Side-chain swaps in a nanobody against Cmr5

The target is Cmr5, a CRISPR type III-B/RAMP module-associated protein from Campylobacterales: MSKARIEKYIPEAIKVLNASFSDGIIPKAYNGYISSFGASIVQSGLKPTLALFENKNAQTKEDKSYLSKLILKILPNTQGESLLYYVLENQAKEELLKEEIIDIAIALKLSIRTFKLKD

The starting binder is a nanobody: EVQLVESGGGLVQAGGSLRLFCAASGFAVSDVLMAWLRQAPGKRREWVALILTSGETHYAKSVKDRFTISRDNAKNTVSLQMNSLKPEDTAIYFCAKFNVGPEDPDISWGQGTQVTVSS

Backbone model:
């Protein structure tokens, strides 16, 4: 894994964040969601993590499934609304996708710091 | 120790030009993603321009075709050429270094330089 691999996602992460949060202010909860997403992949694996985050129990302060949607928008040559579904349809390359998704999460963690965070 | 020092700010008429400089120490500007961001009084901080280690550049839509980010590896500086300046470009401009390392990714910031564009 190299800095160049993560770096290449930073411009697209910034563009997606700008488009997704047009007022330039990001709910502070997403900073924590990104960190717990990475930890959960390490502990529980990619598919269980995506299932957890895309759970439609909308009782969290902010919608966790929006994080996986942001990641899907940053992944090259993808379509649809569900990162979990995309991974399930592409299981032959799941290990490659896991590495890419982790790199994108790191790029998002850096990129979100260039925005104002709100409570 | 990492230091970033911005300079070149000042008062300029609308339609004019200004060149900002960021002097870096403690690291080589060619080895990391470098960025310019800005913050106007009472407004959110927003990204302006990025330059990747490869030399690839990216710009916010509001400054594209007017601003140019570049770096001088021999002098260890990053610069922002700002043309066709508008009153809306009035802000404190910050140089930033993205630490994309595997351990704890972070962003280092300079103290900023004021740009004021008068009508």
């Amino acid at each position: 894994m190299s800095k160049a691999r993560i770096e290449k996602y930073i411009p697209e992460a910034i563009k997606v964040l700008n488009a997704s949060f047009s007022d330039g202010i990001i709910p502070k909860a997403y900073n924590g969601y990104i960190s717990s997403f990475g930890a959960s992949i390490v502990q529980s694996g990619l598919k269980p993590t995506l299932a957890l985050f895309e759970n439609k129990n909308a009782q969290t302060k902010e919608d966790k499934s929006y994080l996986s949607k942001l990641i899907l928008k940053i992944l090259p040559n993808t379509q649809g609304e569900s990162l979990l579904y995309y991974v399930l349809e592409n299981q032959a390359k799941e290990e490659l996708l896991k590495e890419e998704i982790i790199d994108i999460a790191i790029a998002l963690k850096l990129s979100i710091r260039t925005f104002k965070l709100k409570d | 120790e990492v230091q970033l020092v911005e300079s070149g700010g000042g008062l300029v008429q609308a339609g004019g030009s200004l060149r900002l400089f960021c002097a870096a120490s403690g690291f080589a500007v060619s080895d990391v993603l470098m960025a310019w961001l800005r913050q106007a009084p009472g407004k959110r901080r927003e990204w302006v321009a990025l330059i990747l280690t490869s030399g690839e550049t990216h710009y916010a839509k509001s400054v594209k075709d007017r601003f140019t980010i570049s770096r001088d590896n021999a002098k260890n500086t990053v610069s922002l050429q700002m043309n066709s300046l508008k009153p809306e470009d009035t802000a404190i401009y910050f140089c930033a270094k993205f630490n994309v390392g595997p351990e704890d990714p972070d962003i280092s910031w300079g103290q900023g330089t004021q740009v004021t564009v008068s009508s």

The site is mostly helical. One stretch of the target supplies K3, I6, E7, I10, P11 and I14, and another runs from E99 to T114, so hydrophobic side chains lie among charged ones. The nanobody meets this surface with its loops, CDR1, CDR2 and CDR3, and part of its framework. Numbering is sequential along each chain, with no antibody scheme.

All structures and binding outcomes here are computed predictions, and none comes from an assay. Each mutant is made from, and compared with, the incumbent, meaning the best design so far. Swapped positions are always the binder's.

1. The first mutant swaps V to Y at position 32 in CDR1, where valine only grazes the target's K3 and E7. It is predicted to bind better and becomes the incumbent. Tyrosine makes only faint contact with target K3, while the binder's F98 picks up target I14. The benefit may be indirect, since the local contacts do not explain it.

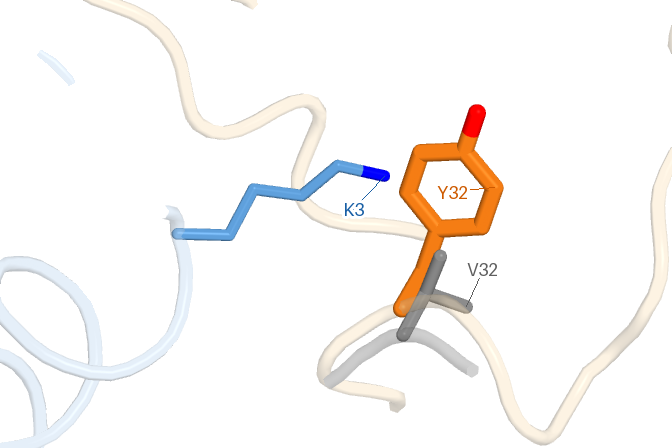
V to Y at position 32 beside target K3, with the old side chain gray, the new one orange and target residues blue. These views use one predicted model apiece and draw its polar contacts as dashes; the text goes by what most predictions agree on, which may be fewer bonds.

2. Three swaps come together: T to S at position 53 in CDR2, and V to T at position 100 and P to R at position 102 in CDR3. T53 hydrogen-bonds to target E7, V100 rests on target K3, I6 and L110, and P102 touches target M1. The combination is expected to enhance affinity, and all three carry forward. S53 keeps the hydrogen bonding, and T100 adds a bond to the backbone of target K3. R102 forms salt bridges with target E99 and D103 and lies along target I102 and I106, though it also nears the target's positive R5. The new polar contacts probably help, but no swap can take sole credit.

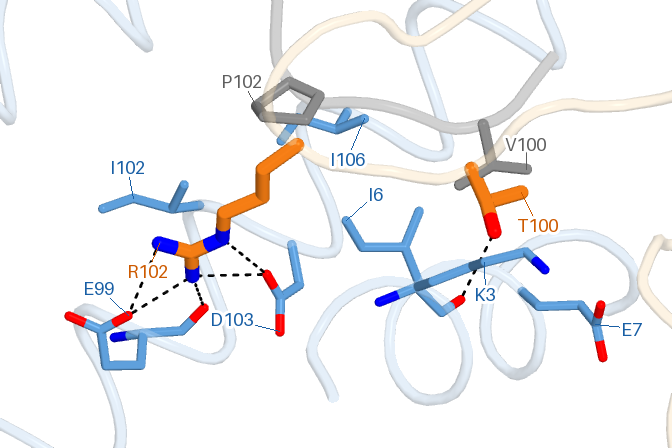
V to T at position 100 and P to R at position 102, with target residues including K3, E7, E99 and D103.

3. This mutant combines L to E at position 33 in CDR1, S to N at position 54 in CDR2 and R to A at position 102. L33 sits against target E7 and I10, S54 brushes target E7, and R102 pairs with target E99 and D103. Predicted binding is far worse. E33 puts a negative charge beside target E7, while N54 and A102 hold no lasting contact. Repulsion and the lost salt bridges could both contribute.

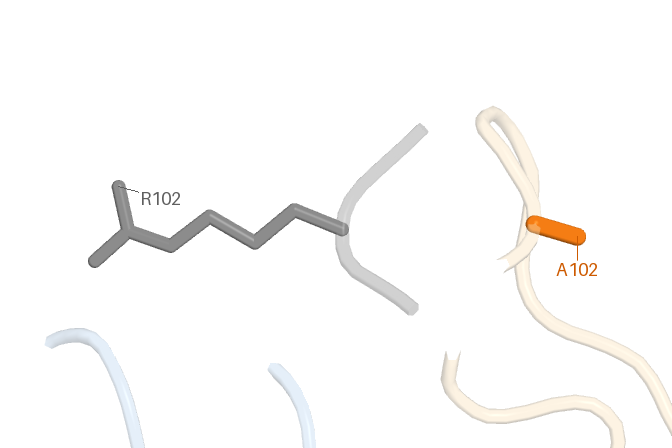
R to A at position 102, with the old binder overlaid on the new pose.

4. A lone swap, R to W at position 102, replaces the arginine that reaches the target's E99, D103, I102 and I106. The mutant is less likely to bind, by the model. Of those partners tryptophan keeps only I106, and the binder's T100 loses its hydrogen bond to target K3. A large hydrophobic ring seems a poor substitute for a positive charge next to this acidic patch.

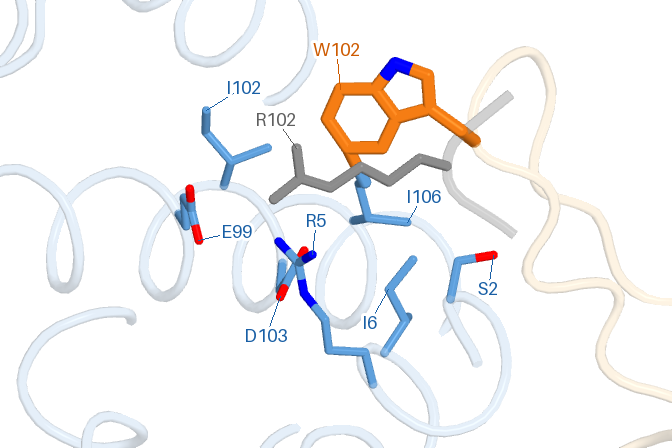
R to W at position 102, with target R5, E99, I102, D103 and I106 among the residues drawn.

5. Next is S to D at position 53, where serine hydrogen-bonds to the target's E7. The swap is predicted to destabilize the complex. Aspartate keeps the backbone hydrogen bond and gains a salt bridge with target K3, but it gives up the side-chain bond to target E7 and brings a like charge close to it. That cost apparently outweighs the new pairing.

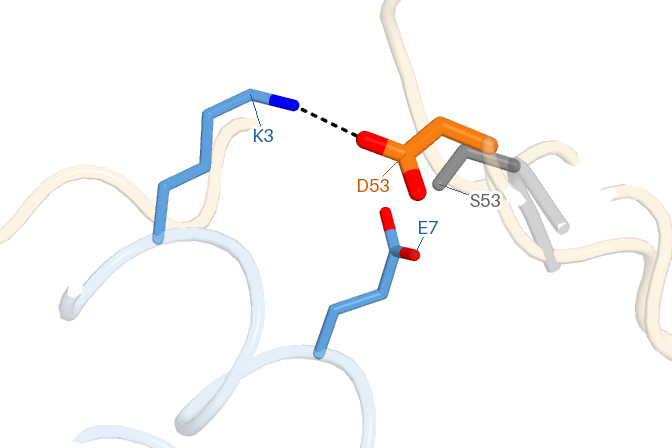
S to D at position 53, with target K3 and E7.

6. In CDR3, F to Y at position 98 adds a hydroxyl to a ring that lies against the target's I10 and T114. Predicted binding is about the same, so the incumbent stays. Tyrosine holds on to target I10 and trades target T114 for L110, which suggests that either aromatic ring can cover this surface.

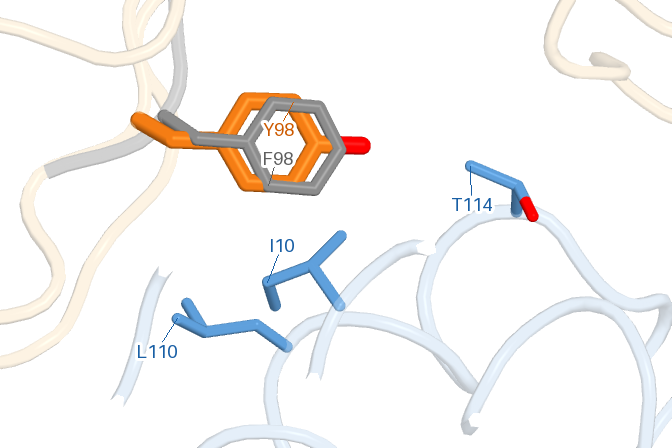
F to Y at position 98, with target I10, L110 and T114.

7. CDR3 now takes F to L at position 98, T to S at position 100 and D to L at position 106. F98 covers target I10 and T114, T100 bonds to target K3 amid I6, E7 and L110, and D106 forms a salt bridge with target R113. By the model, this mutant is far less likely to bind. It cannot be placed reliably on the target, so its contacts are unknown. Shrinking two interface side chains while removing a charge may take away too much at once.

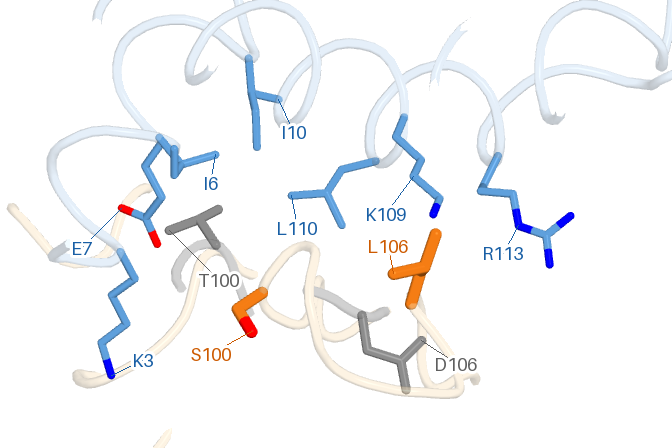
T to S at position 100 and D to L at position 106, with target residues including K3, E7, L110 and R113.

8. The swap G to T at position 101 adds a side chain in CDR3, where glycine hardly reaches the target's K3. It is predicted to stabilize the complex, and this mutant takes over as the incumbent. Threonine settles against target K3, while the binder's L33 loses its backbone hydrogen bond to target E7. The gain could come from having a small polar group beside the lysine, or from a less flexible loop.

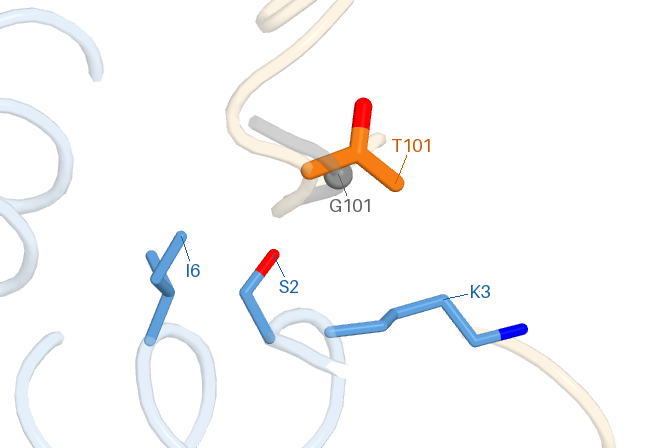
G to T at position 101, with target S2, K3 and I6.

9. In CDR1, D to E at position 31 lengthens a residue whose backbone hydrogen-bonds to the target's K3. Expected affinity is essentially unchanged, and D31 stays. Glutamate makes the same bond, presumably because a main-chain contact depends little on side-chain length.

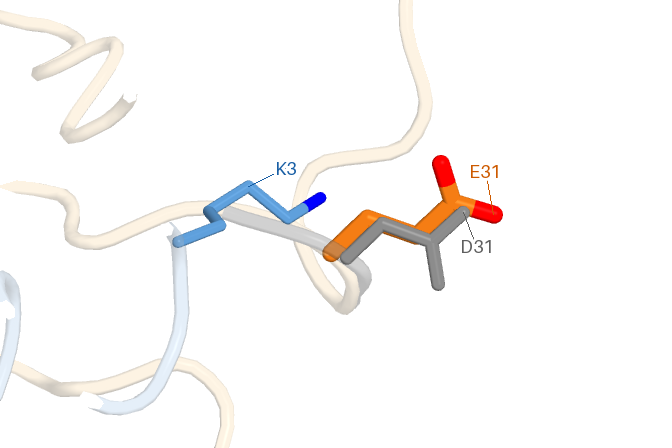
D to E at position 31, beside target K3.

10. At the same backbone contact with target K3, D to I at position 31 exchanges an acid for a hydrophobic residue. The mutant is predicted to bind about as well as the incumbent and is not kept. The bond persists, and the binder's L33 regains its backbone bond to target E7. Even the charge at position 31 appears dispensable.

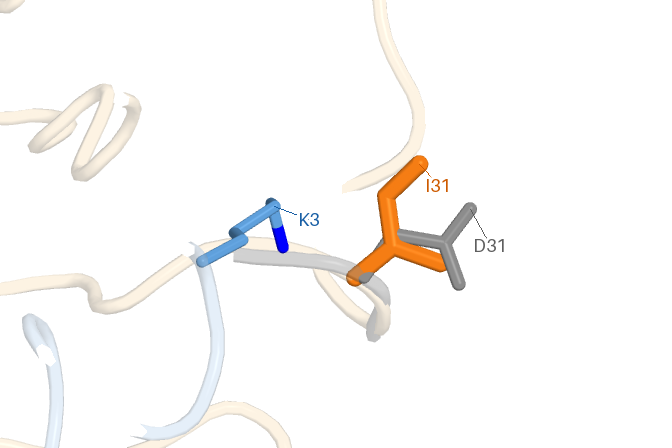
D to I at position 31, beside target K3.

11. With T to V at position 101, the threonine lying against target K3 has its hydroxyl replaced by a methyl group. This is expected to reduce affinity. Valine still touches target K3, and the binder's L33 recovers its backbone bond to target E7, so the contacts offer no explanation. Because the two side chains have nearly the same shape, threonine's polarity is the likely difference.

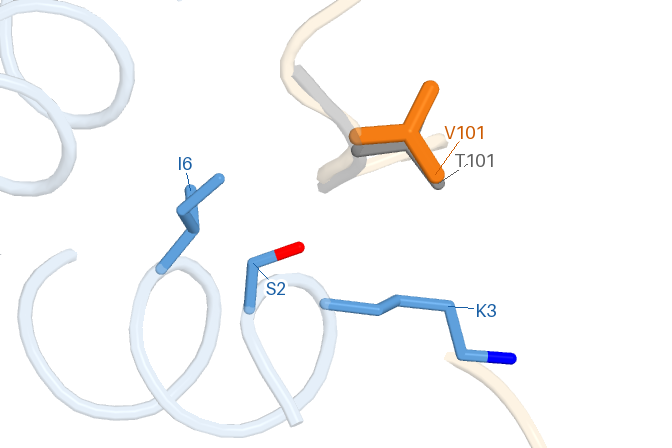
T to V at position 101, with target S2, K3 and I6.

12. The swap N to S at position 99 shortens a CDR3 residue that just skims the target's L110. The model finds binding about equally likely, and the incumbent holds. Serine is similarly peripheral, which may be why the swap matters little. New contacts from the binder's R44 to target D23 and from its W109 to target T114 bring no evident benefit.

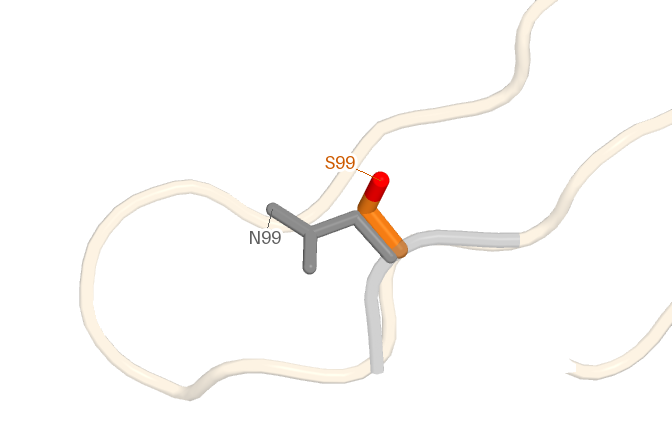
A close-up of N to S at position 99.

13. Back in CDR1, Y to F at position 32 removes the hydroxyl from a ring that now leans on the target's K3. Predicted stability stays level, and Y32 is retained. Phenylalanine leans on the same lysine, so the ring seems sufficient for this contact.

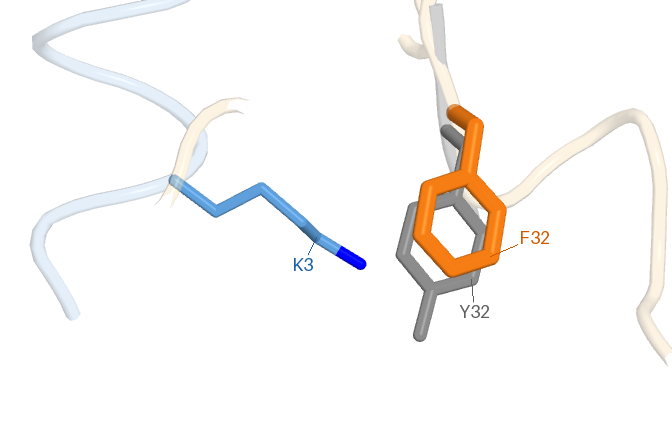
Y to F at position 32, beside target K3.

14. This mutant carries F to T at position 98, D to Y at position 106 and I to F at position 107, all in CDR3. F98 touches target I10 and T114, D106 pairs with target R113, and I107 lies on target L110 and R113. The set is predicted to destabilize the complex greatly. T98 reaches only target L110, Y106 meets target R113 without a salt bridge, and F107 covers target L110 and T114. The binder's D31 and T100 also lose their bonds to target K3, suggesting a wider disturbance that cannot be assigned to one swap.

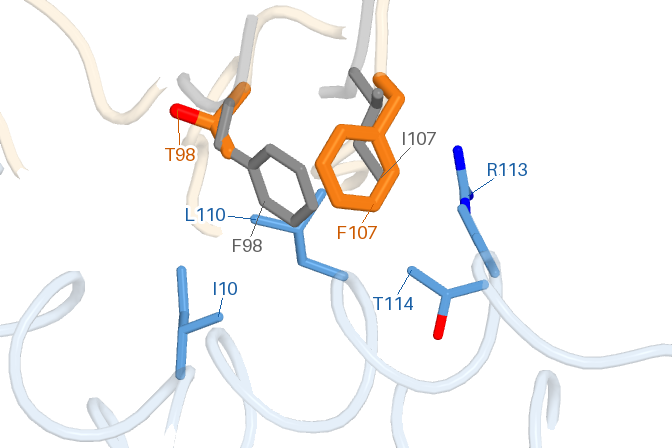
I to F at position 107 and F to T at position 98, with target I10, L110, R113 and T114.

15. In CDR2, L to F at position 52 enlarges a side chain that rests on the target's E7. The mutant is predicted to bind worse. Phenylalanine keeps that contact and extends to target K8 and P11, so lost packing is not the explanation. The rigid ring may fit this partly charged surface less comfortably than leucine does.

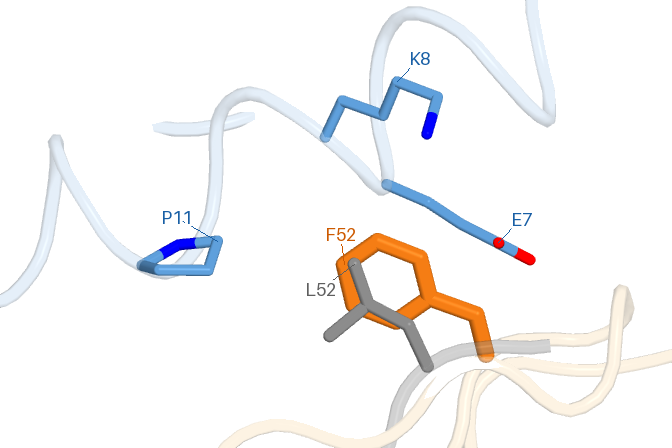
L to F at position 52, with target E7, K8 and P11.

16. Here Y to R at position 32 joins T to D at position 101 and R to N at position 102. Y32 and T101 both touch target K3, while R102 bridges to target E99 and D103. Together the swaps are expected to reduce affinity. R32 sets a positive charge beside target K3, D101 scarcely reaches that lysine, and N102 contacts only target M1. Repulsion, lost salt bridges and the loss of hydrogen bonds to target K3 are all plausible causes.

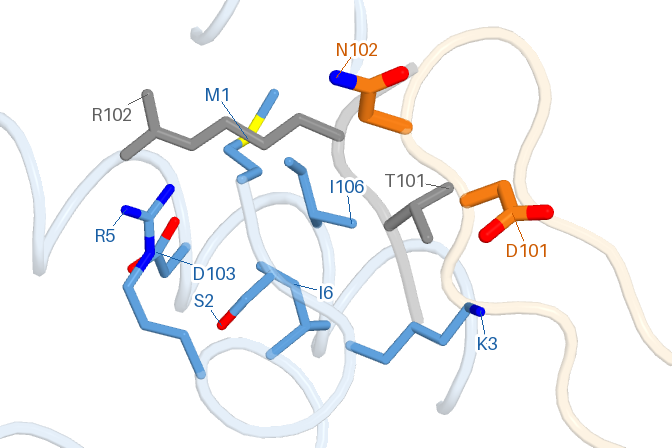
R to N at position 102 and T to D at position 101, with target residues including M1, K3, D103 and I106.

17. The swap T to D at position 100 replaces a threonine that bonds to the backbone of target K3 and nestles among target I6, E7 and L110. Binding becomes less likely, by the model. Aspartate bonds to the backbone of target E7 instead and sits near its negative side chain, while the binder's D31 and T101 let go of target K3. A charge is probably unwelcome between an acid and hydrophobic neighbors.

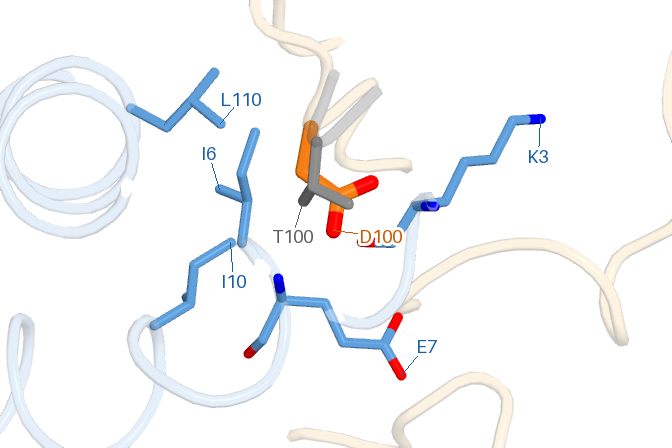
T to D at position 100, with target K3, I6, E7, I10 and L110.

18. With T to F at position 100, an aromatic ring replaces the same threonine and its hydroxyl bond to target K3. The swap is expected to reduce affinity sharply. Phenylalanine touches target K3, I6, E7, I10 and L110 but cannot make the hydrogen bond. The binder's T101 also loses target K3, and its R102 loses a bond to the backbone of target E99, so the bulk may be displacing the loop.

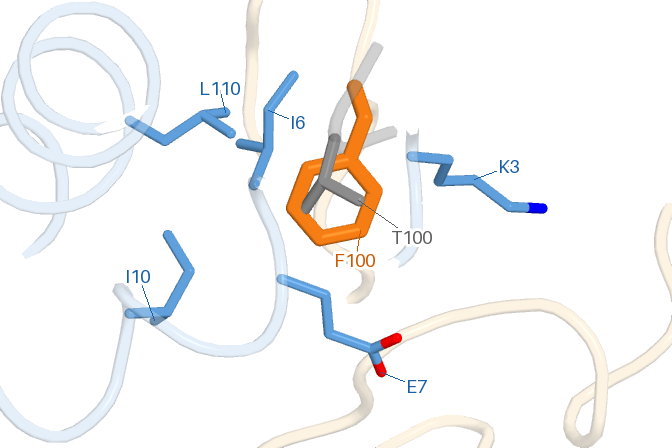
T to F at position 100, with target K3, I6, E7, I10 and L110.

19. The swap R to H at position 102 shortens the side chain that forms salt bridges with the target's E99 and D103. The mutant is predicted to bind worse. Histidine hydrogen-bonds to target D103 and touches target I6 and I106, but forms no salt bridge. Being shorter and mostly neutral, it probably cannot serve both acids as arginine does.

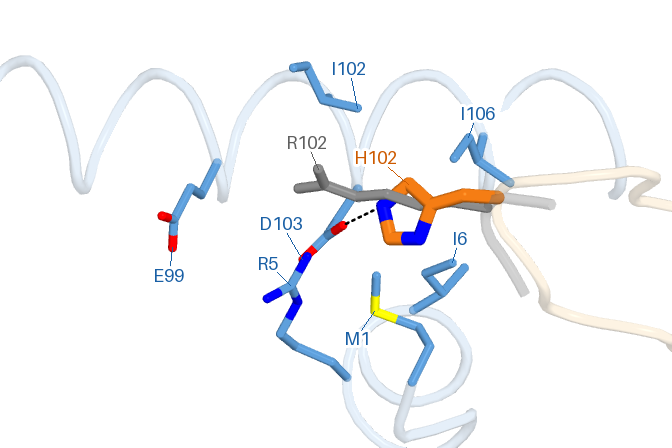
R to H at position 102, with target residues including I6, E99, D103 and I106.

The best design overall is mutant 8, which is predicted to bind far better than the start, with a confidently modelled interface. It carries V to Y at position 32, T to S at position 53, V to T at position 100, G to T at position 101 and P to R at position 102.

Its sequence is: EVQLVESGGGLVQAGGSLRLFCAASGFAVSDYLMAWLRQAPGKRREWVALILSSGETHYAKSVKDRFTISRDNAKNTVSLQMNSLKPEDTAIYFCAKFNTTREDPDISWGQGTQVTVSS

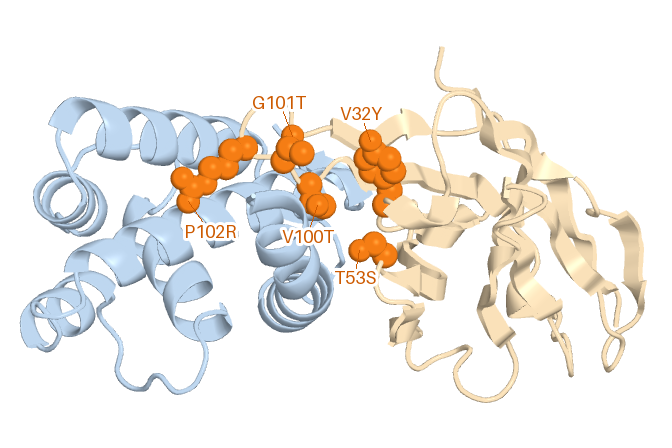
The whole final complex, with the target pale blue, the binder pale orange and the side chains that differ from the start as orange spheres.

For this face of Cmr5, the predictions favor a CDR3 with small polar residues followed by a long positive one. Threonine at position 100 bonds to the target's backbone and outperforms both an acid and a large ring. Threonine at 101 is preferred to glycine or valine. Arginine at 102 reaches target E99 and D103, and neither tryptophan nor histidine matches it.

Around that core, the favored design covers target I10, L110 and T114 with the binder's L33, I107 and an aromatic ring at 98, and pairs its D106 with target R113. Support for L33, D106 and I107 is less direct, because they change only alongside other swaps. Either tyrosine or phenylalanine serves at position 32, and positions 31 and 99 tolerate the replacements tried.

The predictions argue against acids near target E7, as at binder positions 53 and 100 and possibly 33, and against phenylalanine at 52 or 100. On this surface, they favor a side chain of suitable size and charge over one that simply touches more of the target.